# Mutating a minibinder against a YkgJ family cysteine cluster protein

The surface under study lies mostly toward the C-terminal end of a bacterial YkgJ family cysteine cluster protein, where helix, strands and loops bring acidic and aromatic side chains together. The binder has 63 residues and forms two helices joined by a loop. All structures and outcomes here are computed predictions, and none has been tested experimentally.

Target sequence: MFNKHSAKSGRKQAKRQKDEKREKNPCEKCIPAKCCMYFSIEIDEPEDEGDYDDLLWIIAHKDVEIYVNDDKWYLMVQTPCRFYDPVRGCLIYPRRPRICREHRLEECEFDEDYGFDLHFHSFEELDRYIRNNT

Starting binder: GELSPEEKEAEAAILRAELEILRPEIEYLQEEIIDSGDAEPRELSKYVRREYRQIARRLRALQ

A model of the two together, with the target as the first chain:
Amino acid sequence: MFNKHSAKSGRKQAKRQKDEKREKNPCEKCIPAKCCMYFSIEIDEPEDEGDYDDLLWIIAHKDVEIYVNDDKWYLMVQTPCRFYDPVRGCLIYPRRPRICREHRLEECEFDEDYGFDLHFHSFEELDRYIRNNT
Amino acid sequence: GELSPEEKEAEAAILRAELEILRPEIEYLQEEIIDSGDAEPRELSKYVRREYRQIARRLRALQ
């Protein structure tokens, strides 16, 4: 497991930045990076029985979850990024996609902080919700 | 102005206690949403989860 310090080695004069708060930034201590263990995509809100049945089919697949936030529905897939290495970190760090460059703070807030309004971790939870709410 | 180490530790303890109170409330409300479908638990859950996140952020800033 590595901190990404390679960019620092070439700046011996700028290394003395007096901003000690950066050492305690929670984002700098996010190792292993949980944001590399899944992705999510916004999906249409289900409106009828057929829509909910489609979601049951989706969540019947391993490592698939569904969550709701601010009335928007999301598909979540728990699958490690192919470029994540538990020792080296992100193997393509300088060329990360825009989502990875922009998404770190939101990811920390959602992943461990009850950031979602509603989260279905399993087929059984969604099935129970459907029976009781539709 | 800055908090002493002792003051930071005391504040962190208060914040941890608040998180311990909120966690079971959040978990209870999520089960109620799944089981009942009532709108009131969903709205209350948003409020309680927002408070949890704000407190958690403050706790991280102290460490």

The starting binder cannot be placed reliably on the target. Each variant is made from, and compared with, the best design so far, called the parent sequence. Mutations always refer to the binder.

## p.Glu31Tyr + p.Gly37Leu

In this variant, the predicted association with the target is weaker than in the parent sequence. An acid in the first helix becomes aromatic and the flexible loop glycine becomes hydrophobic, but the binder's position remains uncertain, so no contact explains the decline.

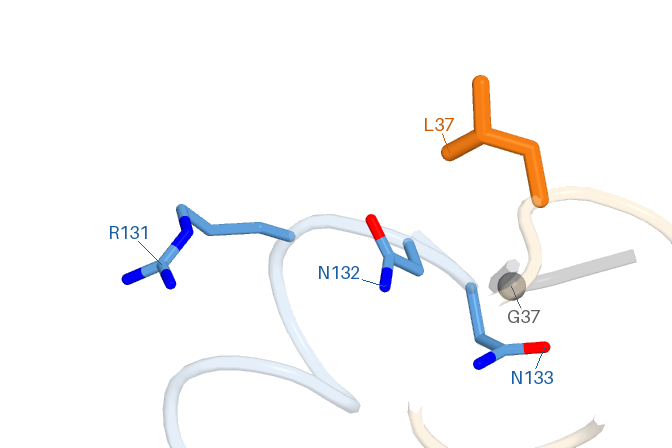
The p.Gly37Leu site near target Arg131, Asn132 and Asn133, with the old binder laid onto the new pose, the old side chain gray, the new one orange and target residues blue. These views use one predicted model apiece and draw its polar contacts as dashes; the text goes by what most predictions agree on, which may be fewer bonds.

## p.Gln30Met + p.Arg49Phe

Should this pair be adopted, the target is expected to be held more weakly. Each helix trades a hydrogen-bonding side chain for a hydrophobic one, and no dependable interface emerges.

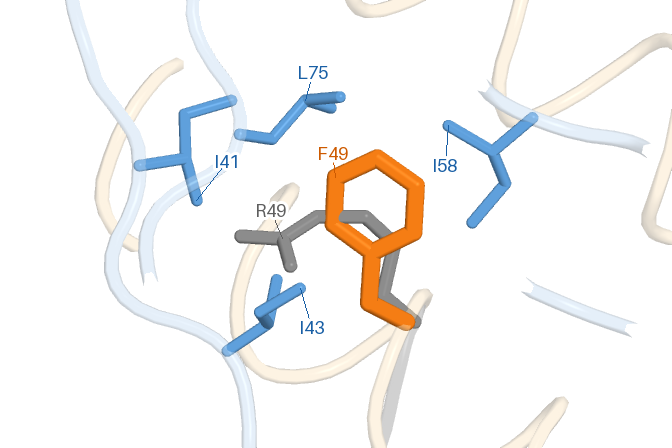
The p.Arg49Phe site near target Ile41, Ile43, Ile58 and Leu75, with the old binder laid onto the new pose.

## p.Gly37Ile + p.Arg42Asn

This variant probably binds worse, by the prediction. The loop gains a branched side chain and the second helix loses a positive charge, while the placement stays unresolved.

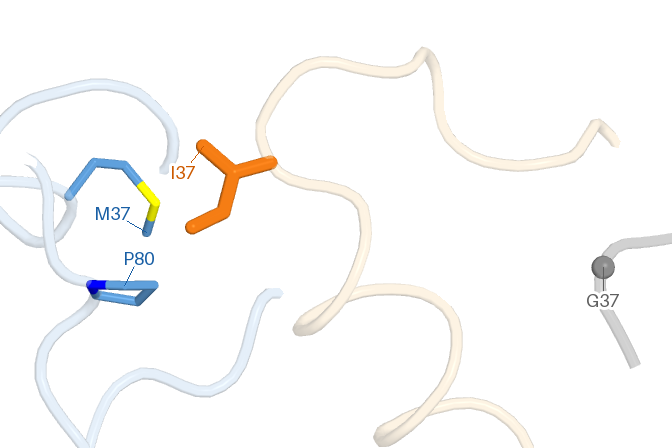
The p.Gly37Ile site near target Met37 and Pro80, with the old binder laid onto the new pose.

## p.Asp35Leu + p.Arg49His

According to the structural model, these mutations decrease binding. They remove an acid from the end of the first helix and shorten side chain 49 to an imidazole. The pose is too uncertain to interpret either change.

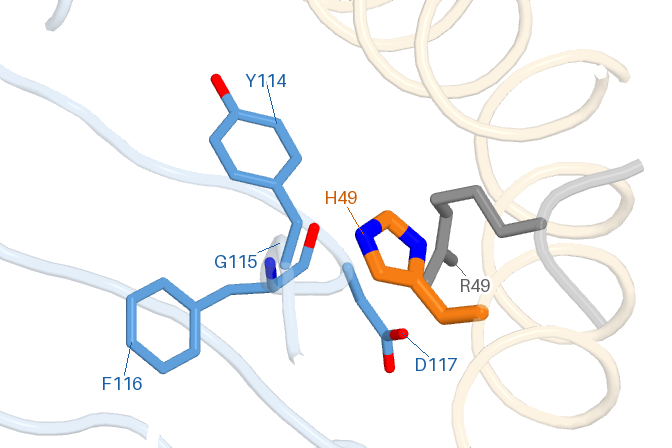
The p.Arg49His site with target Tyr114, Gly115, Phe116 and Asp117.

## p.Glu27Lys + p.Gly37Phe + p.Ser45Gly

Against the target, this form is predicted to perform worse than the parent sequence. It reverses a charge in the first helix, adds a ring to the loop and puts glycine in the second helix. Glycine tends to destabilize helices, but there are no trustworthy contacts to identify a cause.

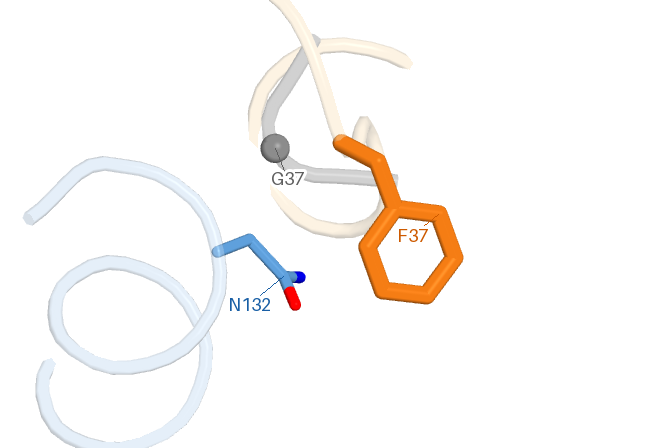
The p.Gly37Phe site near target Asn132, with the old binder laid onto the new pose.

## p.Ile33Thr + p.Ser36Asp + p.Arg42Val

Here the modelled association is weaker than in the parent sequence. The end of the first helix becomes more polar and acidic, and the second helix loses an arginine. The binder still finds no definite site.

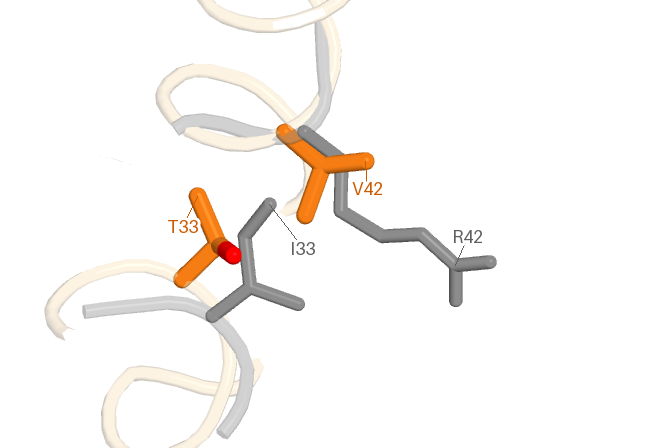
The p.Ile33Thr and p.Arg42Val sites, with the old binder laid onto the new pose and no target residue near enough to draw.

## p.Ile26Trp + p.Ile34Thr + p.Tyr52Arg

With these mutations, the target is expected to be held more weakly. The first helix gains a bulky ring and a small polar residue, and the second exchanges a ring for a charge. With the orientation still in doubt, the loss is unexplained.

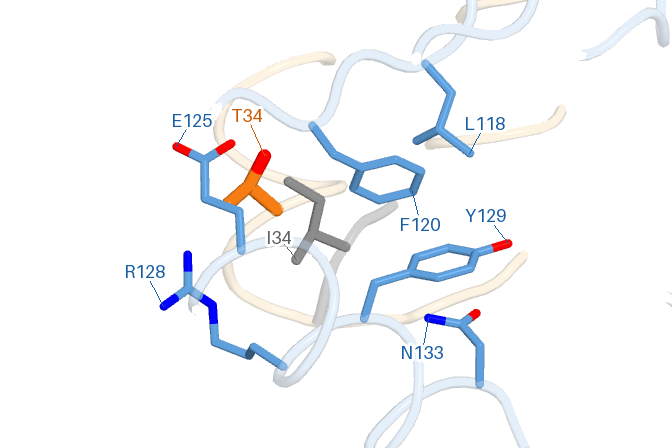
The p.Ile34Thr site with target Leu118, Phe120, Glu125, Arg128, Tyr129 and Asn133.

## p.Pro41Ala + p.Arg49Ser

This variant is predicted to bind far better, and it becomes the parent sequence. A defined interface now appears. Ser49, in the second helix, rests against target Gly115 and Phe116 and hydrogen bonds to target Asp117. A small polar side chain plausibly lets the helix approach this stretch more closely than arginine would.

Ala41 makes no lasting contact, although replacing proline could alter the start of the helix. The contributions of the two mutations cannot be separated.

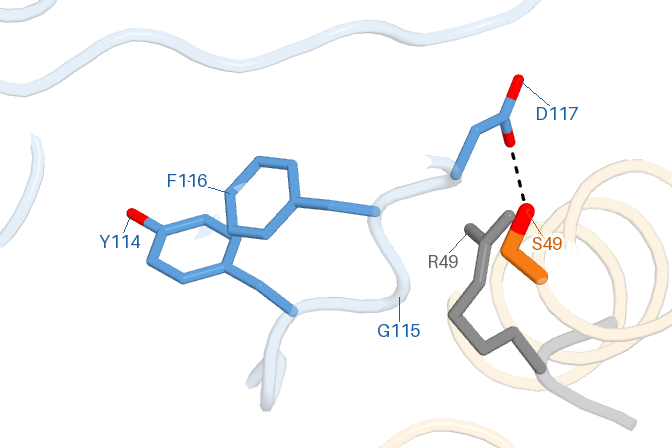
The p.Arg49Ser site with target Tyr114, Gly115, Phe116 and Asp117.

## p.Ile34Thr + p.Arg50Trp

According to the structural model, this pair decreases binding, and the parent sequence stands. Ile34 lies against target Phe120, Glu125 and Arg128. The smaller threonine touches target Arg128 and Tyr129, keeping the backbone hydrogen bond to target Asn132.

Trp50 gives up arginine's salt bridge with target Asp70 and finds no stable replacement. Binder Gln30 and Arg60 also lose hydrogen bonds to the target backbone, so the cost may be spread across the interface.

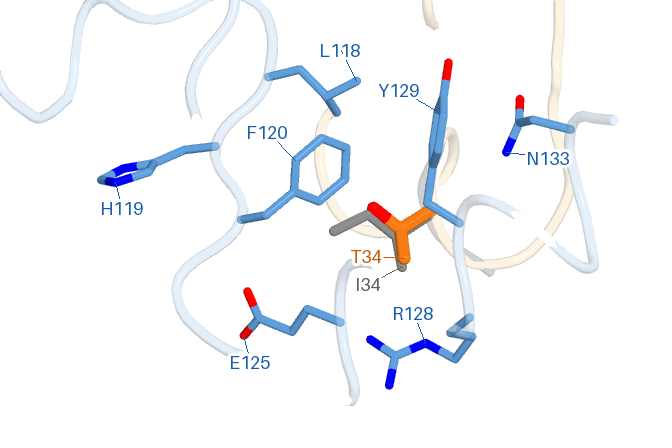
The p.Ile34Thr site with target Leu118, His119, Phe120, Glu125, Arg128, Tyr129 and Asn133.

## p.Gly37Lys + p.Tyr52His

This form is predicted to perform about on a par with the parent sequence, which is retained. Lys37, like glycine, only grazes target Asn132 and Asn133. His52 preserves tyrosine's contacts with target Tyr114 and Gly115 and adds a hydrogen bond to the latter's backbone. Either polar ring seems to suit this loop.

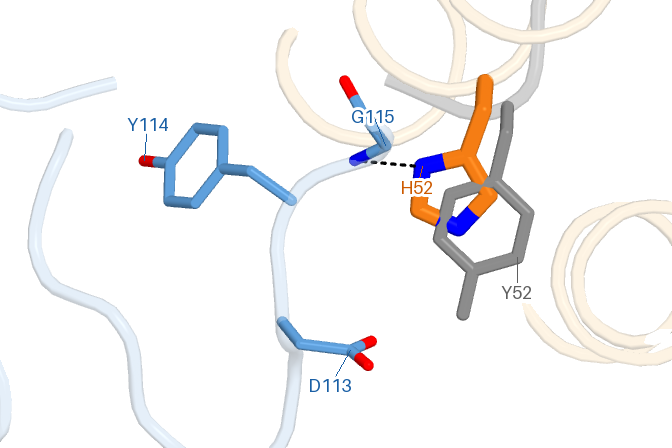
The p.Tyr52His site with target Asp113, Tyr114 and Gly115.

## p.Ile33Val + p.Ser45Val

In this variant, the computed association is stronger than in the parent sequence, and both mutations are carried forward. Val33 keeps isoleucine's contacts with target Leu118 and Tyr129 and its backbone hydrogen bond to target Asn133. Val45 exchanges serine's hydrogen bond to the backbone of target Asp117 for packing against that residue.

Compact hydrophobic side chains may fit these sites more snugly. However, binder Gln30 and Ser49 lose some contacts, and the interactions alone do not clearly account for the gain.

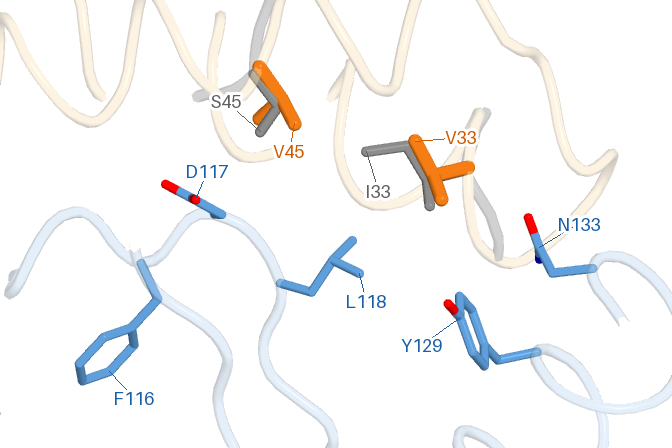
The p.Ile33Val and p.Ser45Val sites with target Phe116, Asp117, Leu118, Tyr129 and Asn133.

## p.Gly37Tyr + p.Tyr52Phe

Should these mutations be adopted, the target is expected to be held far more weakly. Tyr37 forms a backbone-to-backbone hydrogen bond with target Asn132. Phe52 still touches target Gly115, but both it and binder Arg23 lose contact with target Asp113.

Since histidine was tolerated at position 52, a polar group on the ring may matter beside this acidic loop. The bulky residue at position 37 could equally be responsible.

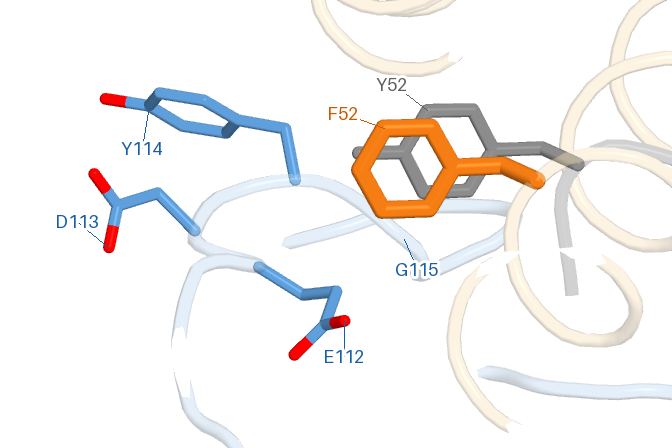
The p.Tyr52Phe site with target Glu112, Asp113, Tyr114 and Gly115.

## p.Arg23His + p.Ile34His + p.Arg50Asn

This variant is predicted to bind far worse, and its placement becomes unreliable. In the parent sequence, Arg23 and Arg50 form salt bridges with target Asp113 and Asp70, while Ile34 sits against target Phe120, Arg128 and Tyr129. The shorter, largely neutral replacements for arginine and the polar replacement for isoleucine probably weaken several anchors at once.

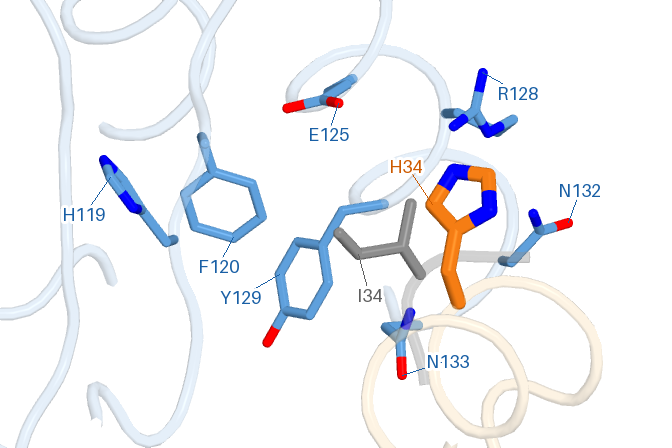
The p.Ile34His site with target Phe120, Glu125, Arg128 and Tyr129, with the variant laid onto the earlier pose.

## p.Ile34Lys + p.Arg42Ile

According to the structural model, this pair decreases binding. Lys34 gains a salt bridge with target Glu125 and a hydrogen bond to the backbone of target His119, but leaves target Tyr129. Ile42 loses arginine's hydrogen bond to that same tyrosine and merely brushes target Asn133.

Binder Gln30 gains contacts too, yet the additions do not compensate. Losing hold of target Tyr129, or bringing a charge against an aromatic patch, may cost more.

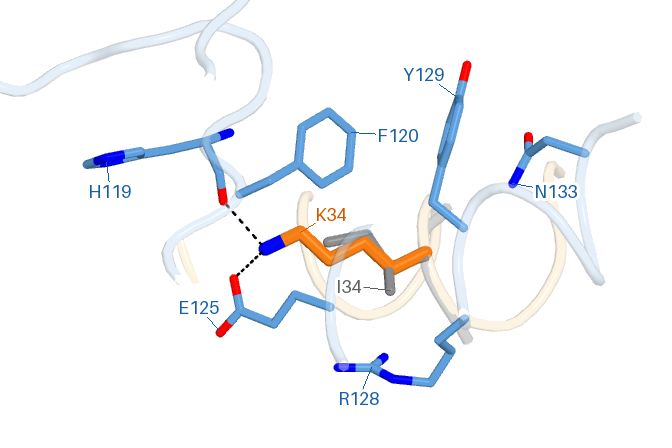
The p.Ile34Lys site with target His119, Phe120, Glu125, Arg128, Tyr129 and Asn133.

## p.Leu15Tyr + p.Glu32Arg + p.Ser36His

This form is predicted to perform better than the parent sequence and replaces it. All three mutations lie in the first helix. Positions 15 and 32 have no persistent target contact before or after, and His36, like serine, only skims target Asn132.

Elsewhere, binder Arg42 trades its hydrogen bond to target Tyr129 for a salt bridge with target Asp71, and binder Ala61 meets target Glu106. The benefit appears indirect, perhaps reflecting a less negative binder facing an acidic surface.

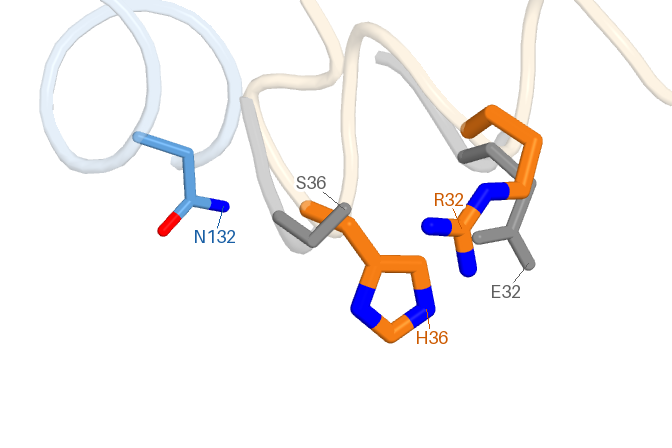
The p.Ser36His and p.Glu32Arg sites with target Asn132.

## p.Ile34Arg + p.Asp35Pro

In this variant, the modelled association is far weaker than in the parent sequence, and no reliable pose remains. Ile34 contacts target Phe120 and Tyr129, Asp35 pairs with target Arg128, and both backbones hydrogen bond to target Asn132. Arginine brings charge to the aromatic patch, while proline removes the acid and may distort the end of the helix.

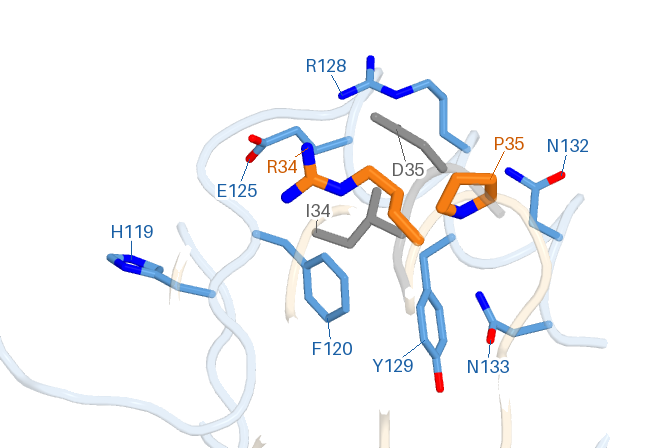
The p.Ile34Arg and p.Asp35Pro sites with target Phe120, Arg128, Tyr129 and Asn132, with the variant laid onto the earlier pose.

## p.Ala56Lys + p.Ala61Arg

With this pair, the target is expected to be held about equally tightly, so the parent sequence stays. Where alanine made no lasting contact, Lys56 forms a salt bridge with target Asp111 and hydrogen bonds to the backbone of target Asp113. Arg61 keeps the contact with target Glu106 but approaches target Arg104, a like charge.

Binder Tyr52 loses its contact with target Asp113, while binder Glu27 no longer crowds that acid. The gains and losses may cancel.

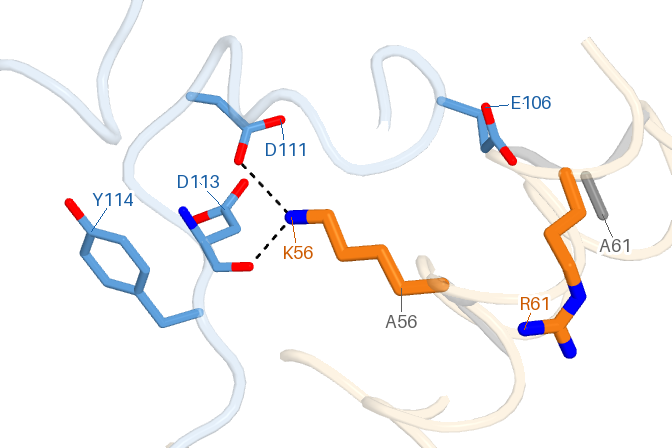
The p.Ala56Lys and p.Ala61Arg sites with target Glu106, Asp111, Asp113 and Tyr114.

## p.Arg42Tyr + p.Ser49Pro

This variant probably binds worse, by the prediction, and is set aside. Tyr42 keeps the contact with target Leu118 and both touches and hydrogen bonds to target Tyr129, but forfeits the salt bridge with target Asp71. Pro49 lies against target Phe116 and Asp117 without serine's hydrogen bond.

Binder Val45 and Lys46 also lose contact with target Asp117, consistent with proline disturbing the second helix. Contacts gained by binder Arg23 and Gln30 do not offset this.

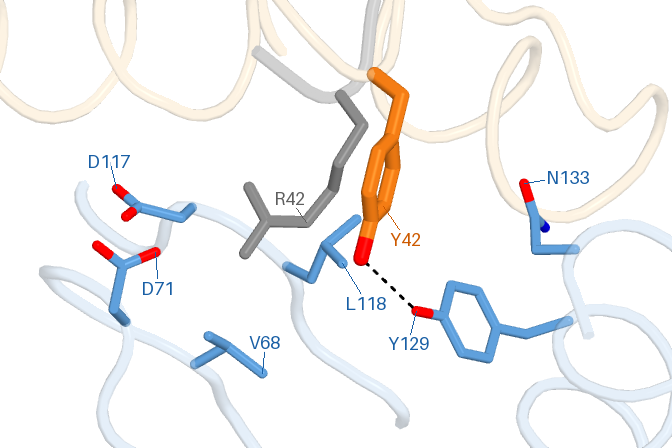
The p.Arg42Tyr site with target Val68, Asp71, Asp117, Leu118, Tyr129 and Asn133.

## The resulting design

The best design carries p.Leu15Tyr + p.Glu32Arg + p.Ile33Val + p.Ser36His + p.Pro41Ala + p.Ser45Val + p.Arg49Ser. It is predicted to bind far better than the starting binder, with a confidently modelled interface.

Final binder: GELSPEEKEAEAAIYRAELEILRPEIEYLQERVIDHGDAEARELVKYVSREYRQIARRLRALQ

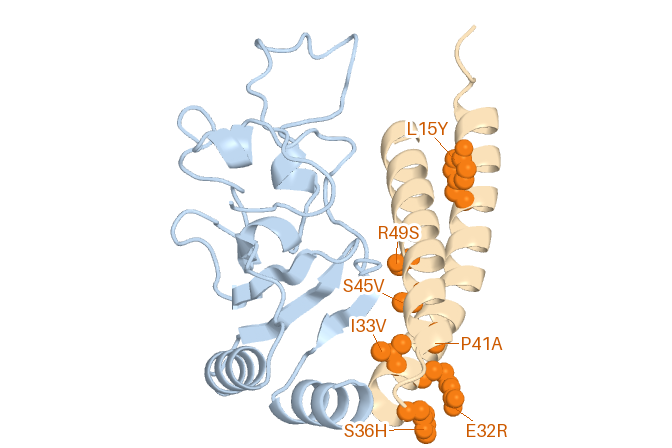
The whole final complex, with the target pale blue, the binder pale orange and side chains that differ from the start as orange spheres.

## What the predictions favor

At the end of the binder's first helix, the predictions favor hydrophobic Val33 and Ile34 against target Leu118, Phe120 and Tyr129, with Asp35 paired to target Arg128. The binder backbone here bonds to target Asn132 and Asn133, and Gln30 reaches the backbone of target Phe116 and Asp117.

Along the second helix, they favor positive side chains facing the target's acids: Arg42 and Lys46 at Asp71, Arg50 at Asp70, and Arg53 at Asp70 and Asp117. Compact Val45 and small, polar Ser49 fit against target Asp117, and a polar ring at position 52 suits target Gly115 and its loop. Binder Arg60 and Ala61 extend the interface to target Glu106 through Cys108.

The predictions disfavor polar or charged residues at binder position 34, removal of Arg42 or Arg50, proline at 35 or 49, and large hydrophobic residues at 37. Each of these was tested alongside other mutations, so they are best read as patterns to avoid, with the individual causes still uncertain.